# Side-chain swaps in a minibinder against a DUF2294 domain-containing protein

The target, a DUF2294 domain-containing protein from Patulibacter, had this sequence: MPDRPHVPQQEISNRIAQLYKTRLGRGPTKVSTTIVGDLVVCVLEDTDTPFEETLLGLGAQDLVQEARSRFQLECTPELVAIVERATGRSVRVHVPGYRASLDAATEVFLLQDDALVGGPGVG

The starting minibinder had 63 residues: MKKKKKKKLKKIIKIVKEAYHKHGGEPSSIIYRSMVEVLADQLKENGIDITVDELKKLIKKPQ

Here is the predicted structure of the unmutated complex.
Amino acid sequence: MPDRPHVPQQEISNRIAQLYKTRLGRGPTKVSTTIVGDLVVCVLEDTDTPFEETLLGLGAQDLVQEARSRFQLECTPELVAIVERATGRSVRVHVPGYRASLDAATEVFLLQDDALVGGPGVG
Amino acid sequence: MKKKKKKKLKKIIKIVKEAYHKHGGEPSSIIYRSMVEVLADQLKENGIDITVDELKKLIKKPQ
């Protein structure tokens, strides 16, 4: 039975799921995090709350879509902190995604190039 | 031109009222506040100046 520490991807997935649970009232059933070079991609499944599900069933898809966009942007500082803590690298860009009709969310991050930060000219 | 958008917004507010009362009137999360803020902004863009608090009171009233 392995006691190995989690990888950065696992820490990011767990913390984003907890953030969604805390802020939205329901966590995703699955978060998949992929890190390739400077790119971090998180795919979150089944994040819709019961209130949102009712609105979607009644045809208020555009309202749910817009409110979710505001929610993800409001979460940017906390999401960035999660990624920076797990990777030890700075986040340059955060790009949220959500599609109400598909009950899927993404959180995408572009990390800072370490060569730009570590140069002689500190900025 | 904005008459169609006002009709759509009135329909959406009715839907939100229905969902609010179906769930026992518990705006327990940031997402409900975000939804009310979106609606208030869209109403303002269409010539109806209503505060978030006034809109919450409207949603809370029974149909």
């Amino acid at each position: 039975m392995p006691d190995r520490p989690h990888v950065p991807q696992q820490e990011i997935s767990n913390r984003i799921a907890q953030l969604y649970k805390t802020r939205l009232g329901r966590g995703p059933t699955k978060v998949s995090t992929t890190i390739v070079g400077d790119l971090v991609v998180c795919v979150l499944e089944d994040t819709d709350t019961p209130f949102e599900e009712t609105l979607l069933g009644l045809g208020a898809q555009d309202l749910v879509q817009e409110a979710r966009s505001r929610f993800q942007l409001e979460c940017t500082p906390e999401l960035v902190a999660i990624v920076e803590r797990a990777t030890g690298r700075s986040v340059r860009v955060h790009v949220p995604g959500y599609r109400a009709s598909l009950d899927a969310a993404t959180e995408v991050f572009l990390l800072q190039d370490d060569a730009l930060v570590g140069g002689p000219g500190v900025g | 031109m904005k008459k169609k958008k006002k009709k759509k917004l009135k329909k959406i507010i009715k839907i939100v009222k229905e969902a609010y009362h179906k769930h026992g009137g518990e705006p327990s999360s940031i997402i409900y506040r975000s939804m009310v803020e979106v609606l208030a902004d869209q109403l303002k863009e269409n010539g109806i100046d209503i505060t978030v608090d006034e809109l919450k009171k409207l949603i809370k009233k029974p149909q």

The site was largely helical, with hydrophobic target residues such as Phe51, Leu55, Leu58 and Leu63 alongside charged ones such as Glu66, Arg70 and Glu74. The binder met it with helix 1, carrying Ile15, Ala19 and His23, and helix 2, carrying Ile31, Met35 and Val38.

All structures and binding changes described here were computed, not measured. Each variant was made from and compared with the baseline, the best design up to that point.

1. M35F brought a large decline in predicted affinity. Binder Met35 lay against target Phe51, Leu55, Leu63, Val64 and Ala67. Phenylalanine kept these partners and added target Glu52, which binder Ile31 lost. The rigid ring may have fitted less well than flexible methionine.

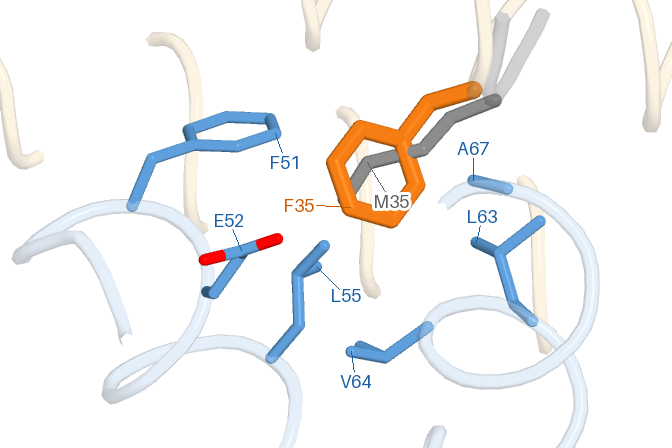
M35F is shown with the old side chain gray, the new one orange, and target residues including Phe51, Leu55 and Leu63 blue. Dashes in these pictures mark polar contacts in a single prediction; the text follows the consensus of the predictions, so the two can differ.

2. With V16I and H23Q included, the binder was predicted to fall far below the baseline. Binder Val16 had only grazed the target, whereas His23 had touched target Pro50 and Phe51 and hydrogen-bonded to Thr54. No reliable bound structure emerged, and neither swap could be singled out.

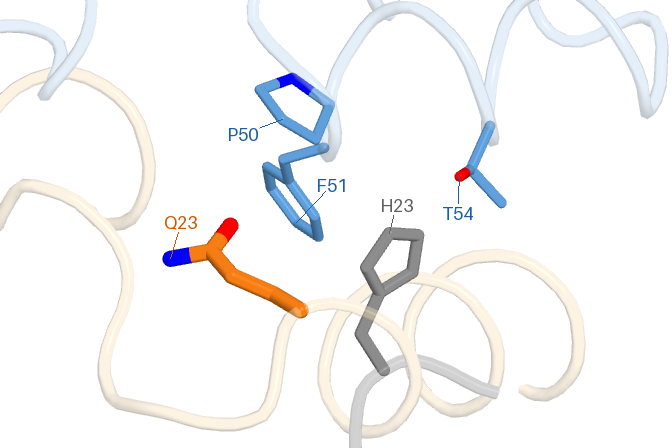
H23Q is shown with target Pro50, Phe51 and Thr54.

3. With I30D and Q42R, predicted binding went up. Binder Asp30 kept isoleucine's contact with target Phe71 and added a salt bridge and backbone hydrogen bond to target Arg23. Binder Arg42 paired with target Glu66, where glutamine had lacked a steady partner. Complementary charges plausibly helped, and both swaps entered the baseline.

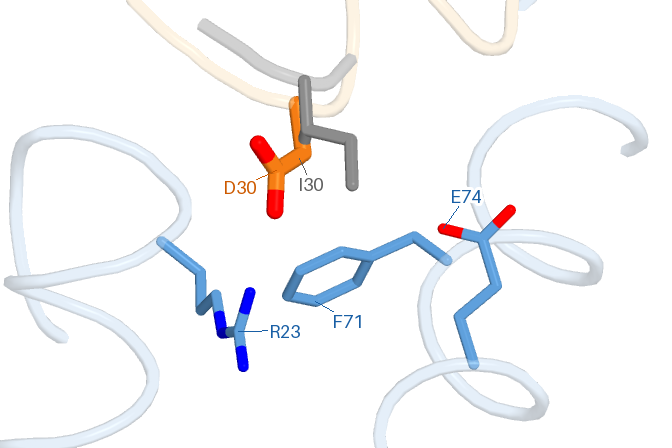
I30D is shown with target Arg23, Phe71 and Glu74.

4. S34L, in helix 2, favored binding in the model. Serine had touched target Ala67, while leucine reached target Arg70, Phe71 and Glu74. The larger nonpolar surface apparently outweighed the loss of salt bridges from binder Lys8 and Arg42. The swap was carried forward.

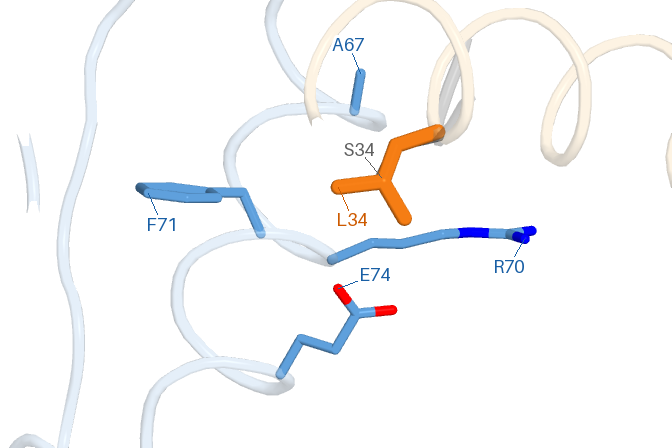
S34L is shown with target Ala67, Arg70, Phe71 and Glu74.

5. I15K with E18Y was predicted to enhance affinity. Both helix 1 positions stayed against target Leu58, while the lysine added a hydrogen bond to its backbone and the tyrosine reached target Thr54. Binder Val16 also met target Leu55, and binder Arg42 regained its salt bridge. The pair joined the baseline, their separate contributions unknown.

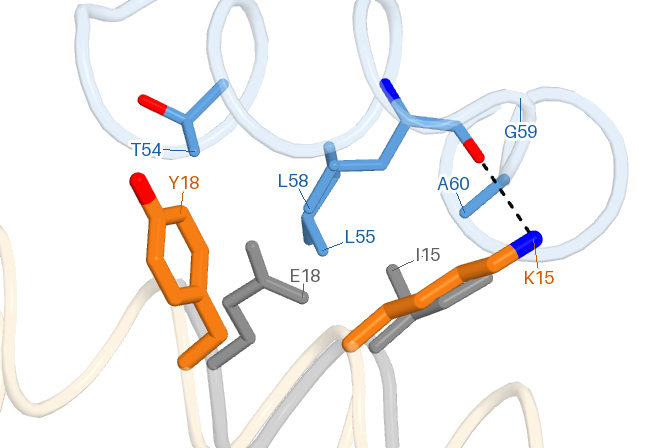
I15K and E18Y are shown with target Thr54, Leu55 and Leu58.

6. S29E with M35F produced a steep decline from the baseline in computed affinity. Binder loop residue 29 lost its contact with target Leu24, although neighboring Ser28 picked it up. Binder Phe35 added target Glu52 and Ala67, but Asp30 lost its backbone hydrogen bond to target Arg23, suggesting an unhelpful rearrangement near the loop.

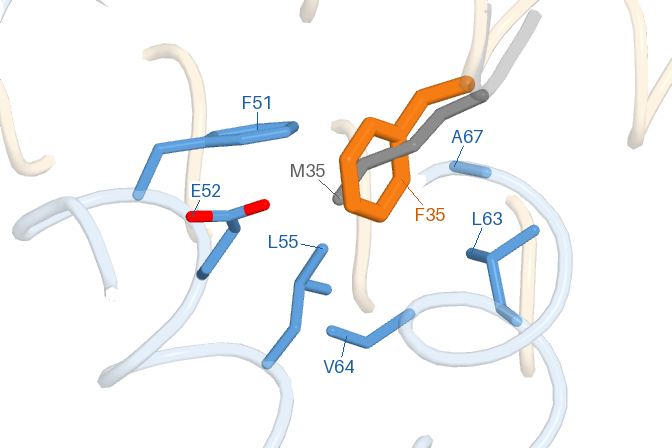
M35F is shown with target Phe51, Glu52 and Ala67.

7. Carrying M35F alone, the binder was expected to underperform the baseline. The ring again added contacts, but binder Ile12 and Val16 parted from target Leu63 and Leu55, respectively. The drop was smaller than in variant 6, implying that S29E had carried its own cost there.

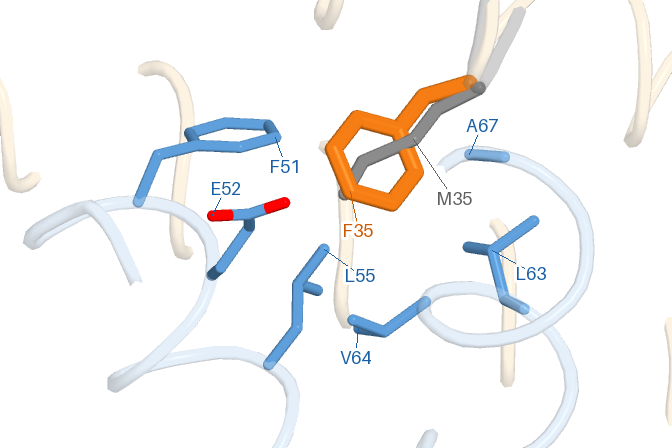
M35F is shown with target Leu55, Leu63 and Val64.

8. With S28T and M35F, modelled binding went down. Binder Ser28 had only brushed target Leu24 and Gly25, and threonine found no lasting partner. Binder Phe35 made the same contacts as before and was the likelier cause.

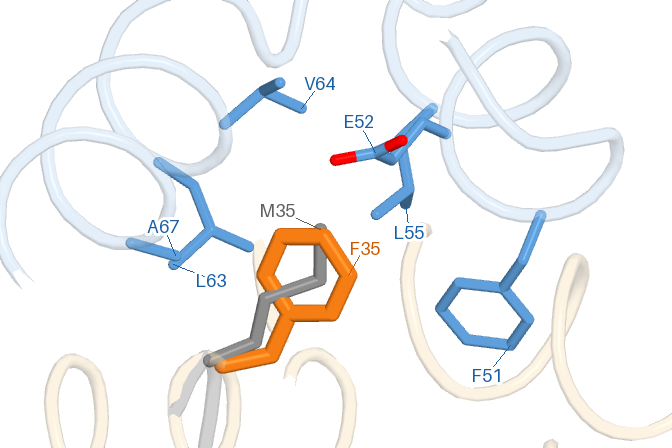
M35F is shown with target Phe51, Glu52 and Leu55.

9. I13V with M35F disfavored binding in the model. Neither side chain at binder position 13 engaged the target steadily, again pointing to phenylalanine. Binder Val16 stayed on target Leu55 this time, so losing that contact could not explain every M35F result.

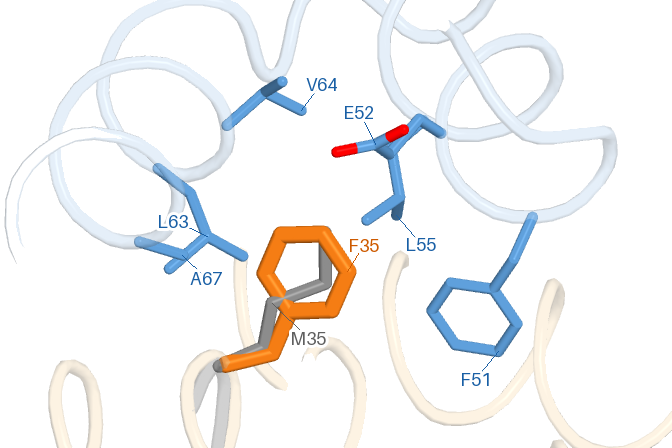
M35F is shown with target Leu55, Val64 and Ala67.

10. A19M with S28Y was predicted to reduce affinity sharply. Binder Ala19 had nestled against target Phe51, Thr54 and Leu55. Methionine lost Leu55, and nearby binder Lys15, Val16 and Tyr18 each lost an interaction, as though the extra bulk had displaced helix 1. Binder Tyr28 made no stable contact.

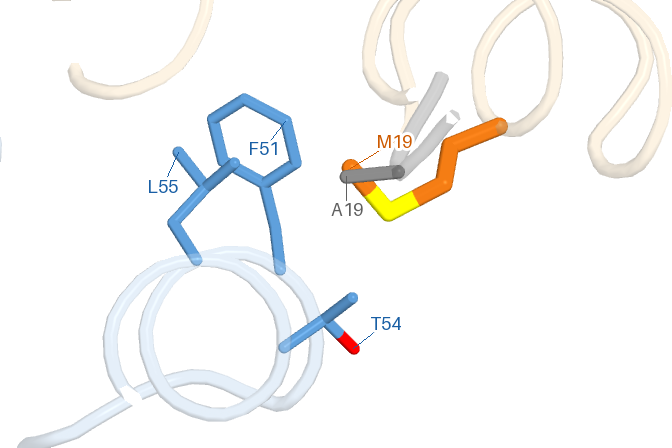
A19M is shown with target Phe51, Thr54 and Leu55.

11. D41E with L58Y gave no real departure from the baseline in predicted affinity. Glutamate preserved aspartate's salt bridge to target Arg70, and the binder's own residue 58, in helix 3, had no steady target contact in either form. Neither swap was kept.

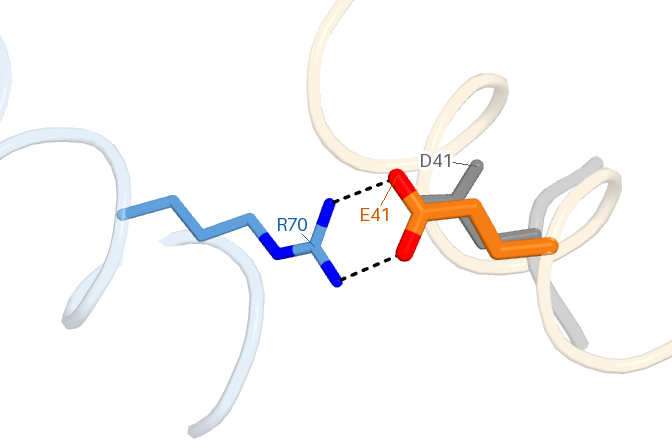
D41E is shown with target Arg70.

12. With V16E and A19V included, the binder was predicted to trail the baseline badly. Both original side chains had touched target Leu55, and the variant could not be placed with confidence. A charge beside hydrophobic residues, a branched side chain in alanine's small space, or both could have been responsible.

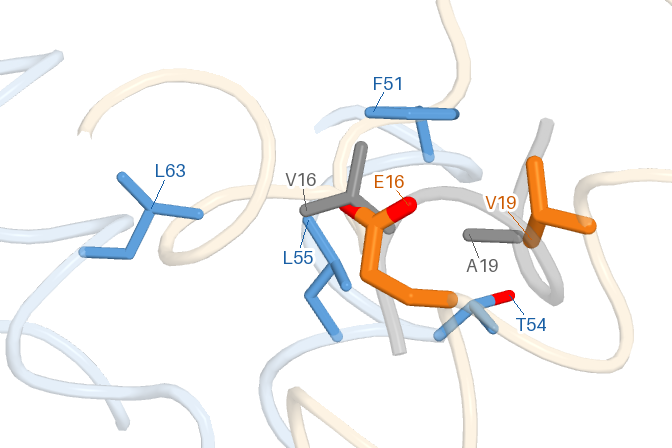
V16E and A19V are laid onto the baseline's pose, with target Phe51, Thr54, Leu55 and Leu63.

13. With A19L and S28Y, computed binding fell a long way. Leucine retained alanine's partners, but binder Tyr18 left target Thr54 and Leu58, and binder His23 lost its hydrogen bond to the backbone of target Pro50. Binder Tyr28 scarcely reached the target, so crowding at position 19 seemed the better explanation.

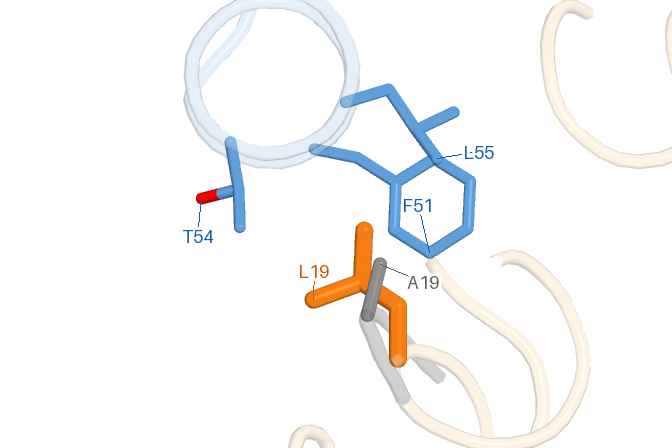
A19L is shown with target Phe51, Thr54 and Leu55.

14. A19P with D41N strongly disfavored binding in the model. No dependable complex was obtained. Proline may have distorted helix 1 where alanine had met the target, while asparagine removed the charge that had paired with target Arg70.

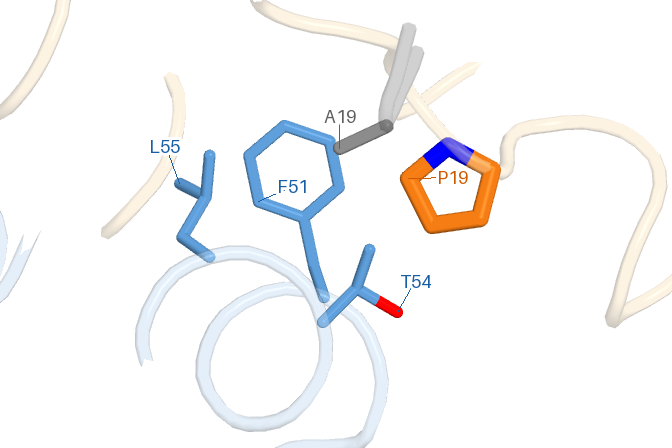
A19P is laid onto the baseline's pose, with target Phe51, Thr54 and Leu55.

15. Y32N was predicted to reduce affinity greatly. Like tyrosine, asparagine at this helix 2 position touched target Phe51, but binder Pro27 no longer did. A small polar group probably could not replace the ring in covering Phe51 and supporting the adjacent loop.

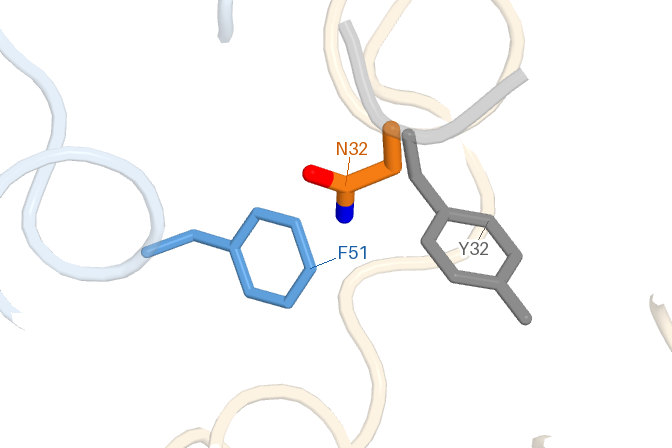
Y32N is shown with target Phe51.

16. S28T left predicted affinity about level with the baseline. Only the loop serine's faint contacts with target Leu24 and Gly25 disappeared, suggesting that they mattered little. The swap was not retained.

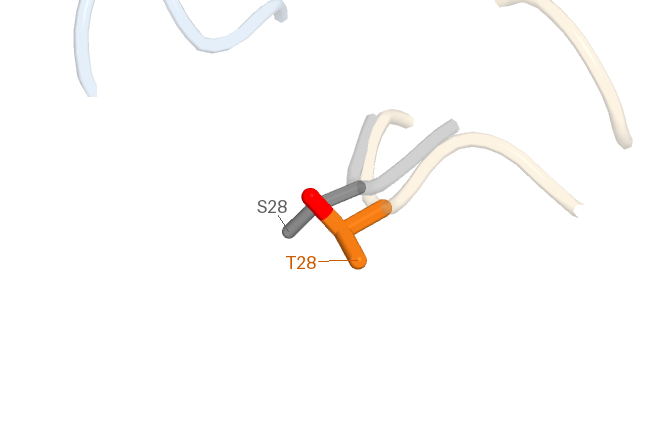
S28T is shown with no target residue close enough to draw.

17. Carrying V38I, the binder was expected to track the baseline closely. In helix 2, isoleucine kept valine's contacts with target Leu63, Glu66 and Arg70 and added Ala67. There seemed to be room for the extra carbon but no clear benefit, and valine stayed.

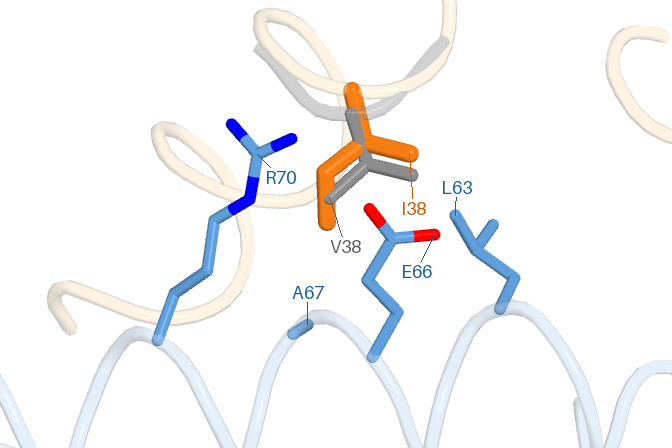
V38I is shown with target Leu63, Glu66, Ala67 and Arg70.

18. With S28D and Y32K, predicted binding went down. Binder Asp28 had no consistent partner. Binder Lys32 still touched target Phe51, but Pro27 lost that contact, as in variant 15, again suggesting a role for the aromatic ring.

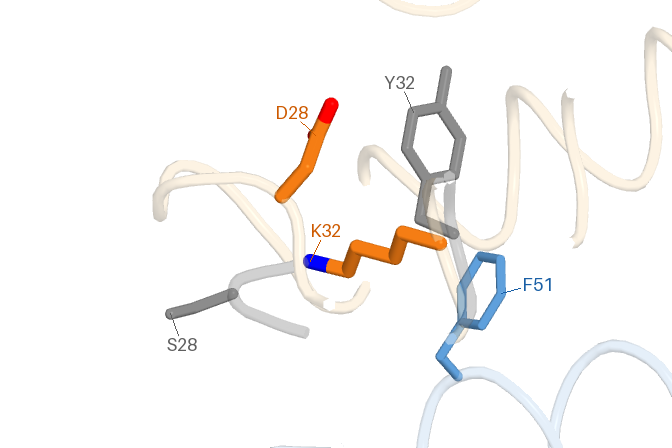
S28D and Y32K are shown with target Phe51.

19. A19L with I31L heavily disfavored modelled binding. Binder Leu31 kept isoleucine's contacts with target Glu52, Ala67 and Arg68. Binder Leu19 also kept its partners, but Val16 and Tyr18 lost theirs. The resemblance to variant 13 implicated position 19, although neither swap was tested alone.

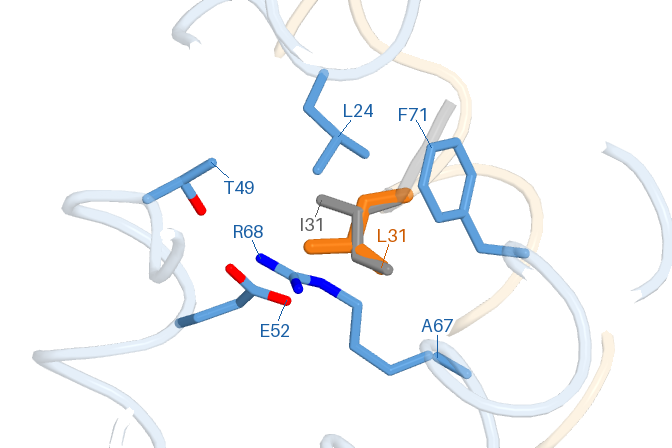
I31L is shown with target Leu24, Glu52, Ala67 and Arg68.

The best design was variant 5, which combined I15K, E18Y, I30D, S34L and Q42R. It had a confidently modelled interface and was predicted to bind far better than the starting design.

Its sequence was: MKKKKKKKLKKIIKKVKYAYHKHGGEPSSDIYRLMVEVLADRLKENGIDITVDELKKLIKKPQ

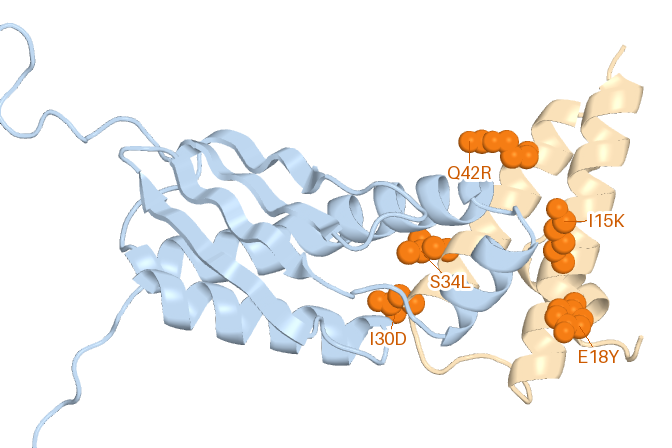
The final complex is shown with the target pale blue, the binder pale orange and the side chains that differ from the start as orange spheres.

The predictions favored a close fit around target Phe51, Leu55 and Leu63, with small alanine at binder position 19, aromatic tyrosine at 32, flexible methionine at 35, and valine or isoleucine at 38. Leucine at 34, reaching target Arg70 and Phe71, was the only gain traced to a single swap. Around this core, the preferred binder set Lys15, Tyr18 and His23 along the target helix bearing Thr54 and Leu58, and matched Asp30, an acidic residue 41 and Arg42 to target Arg23, Arg70 and Glu66, respectively.

The predictions argued against phenylalanine at binder position 35 and against removing the ring at 32. On the evidence of paired swaps, they also disfavored larger side chains or proline at 19, glutamate at 29, and the changes tried at Val16 and His23. Extra contacts alone did not ensure better predicted binding.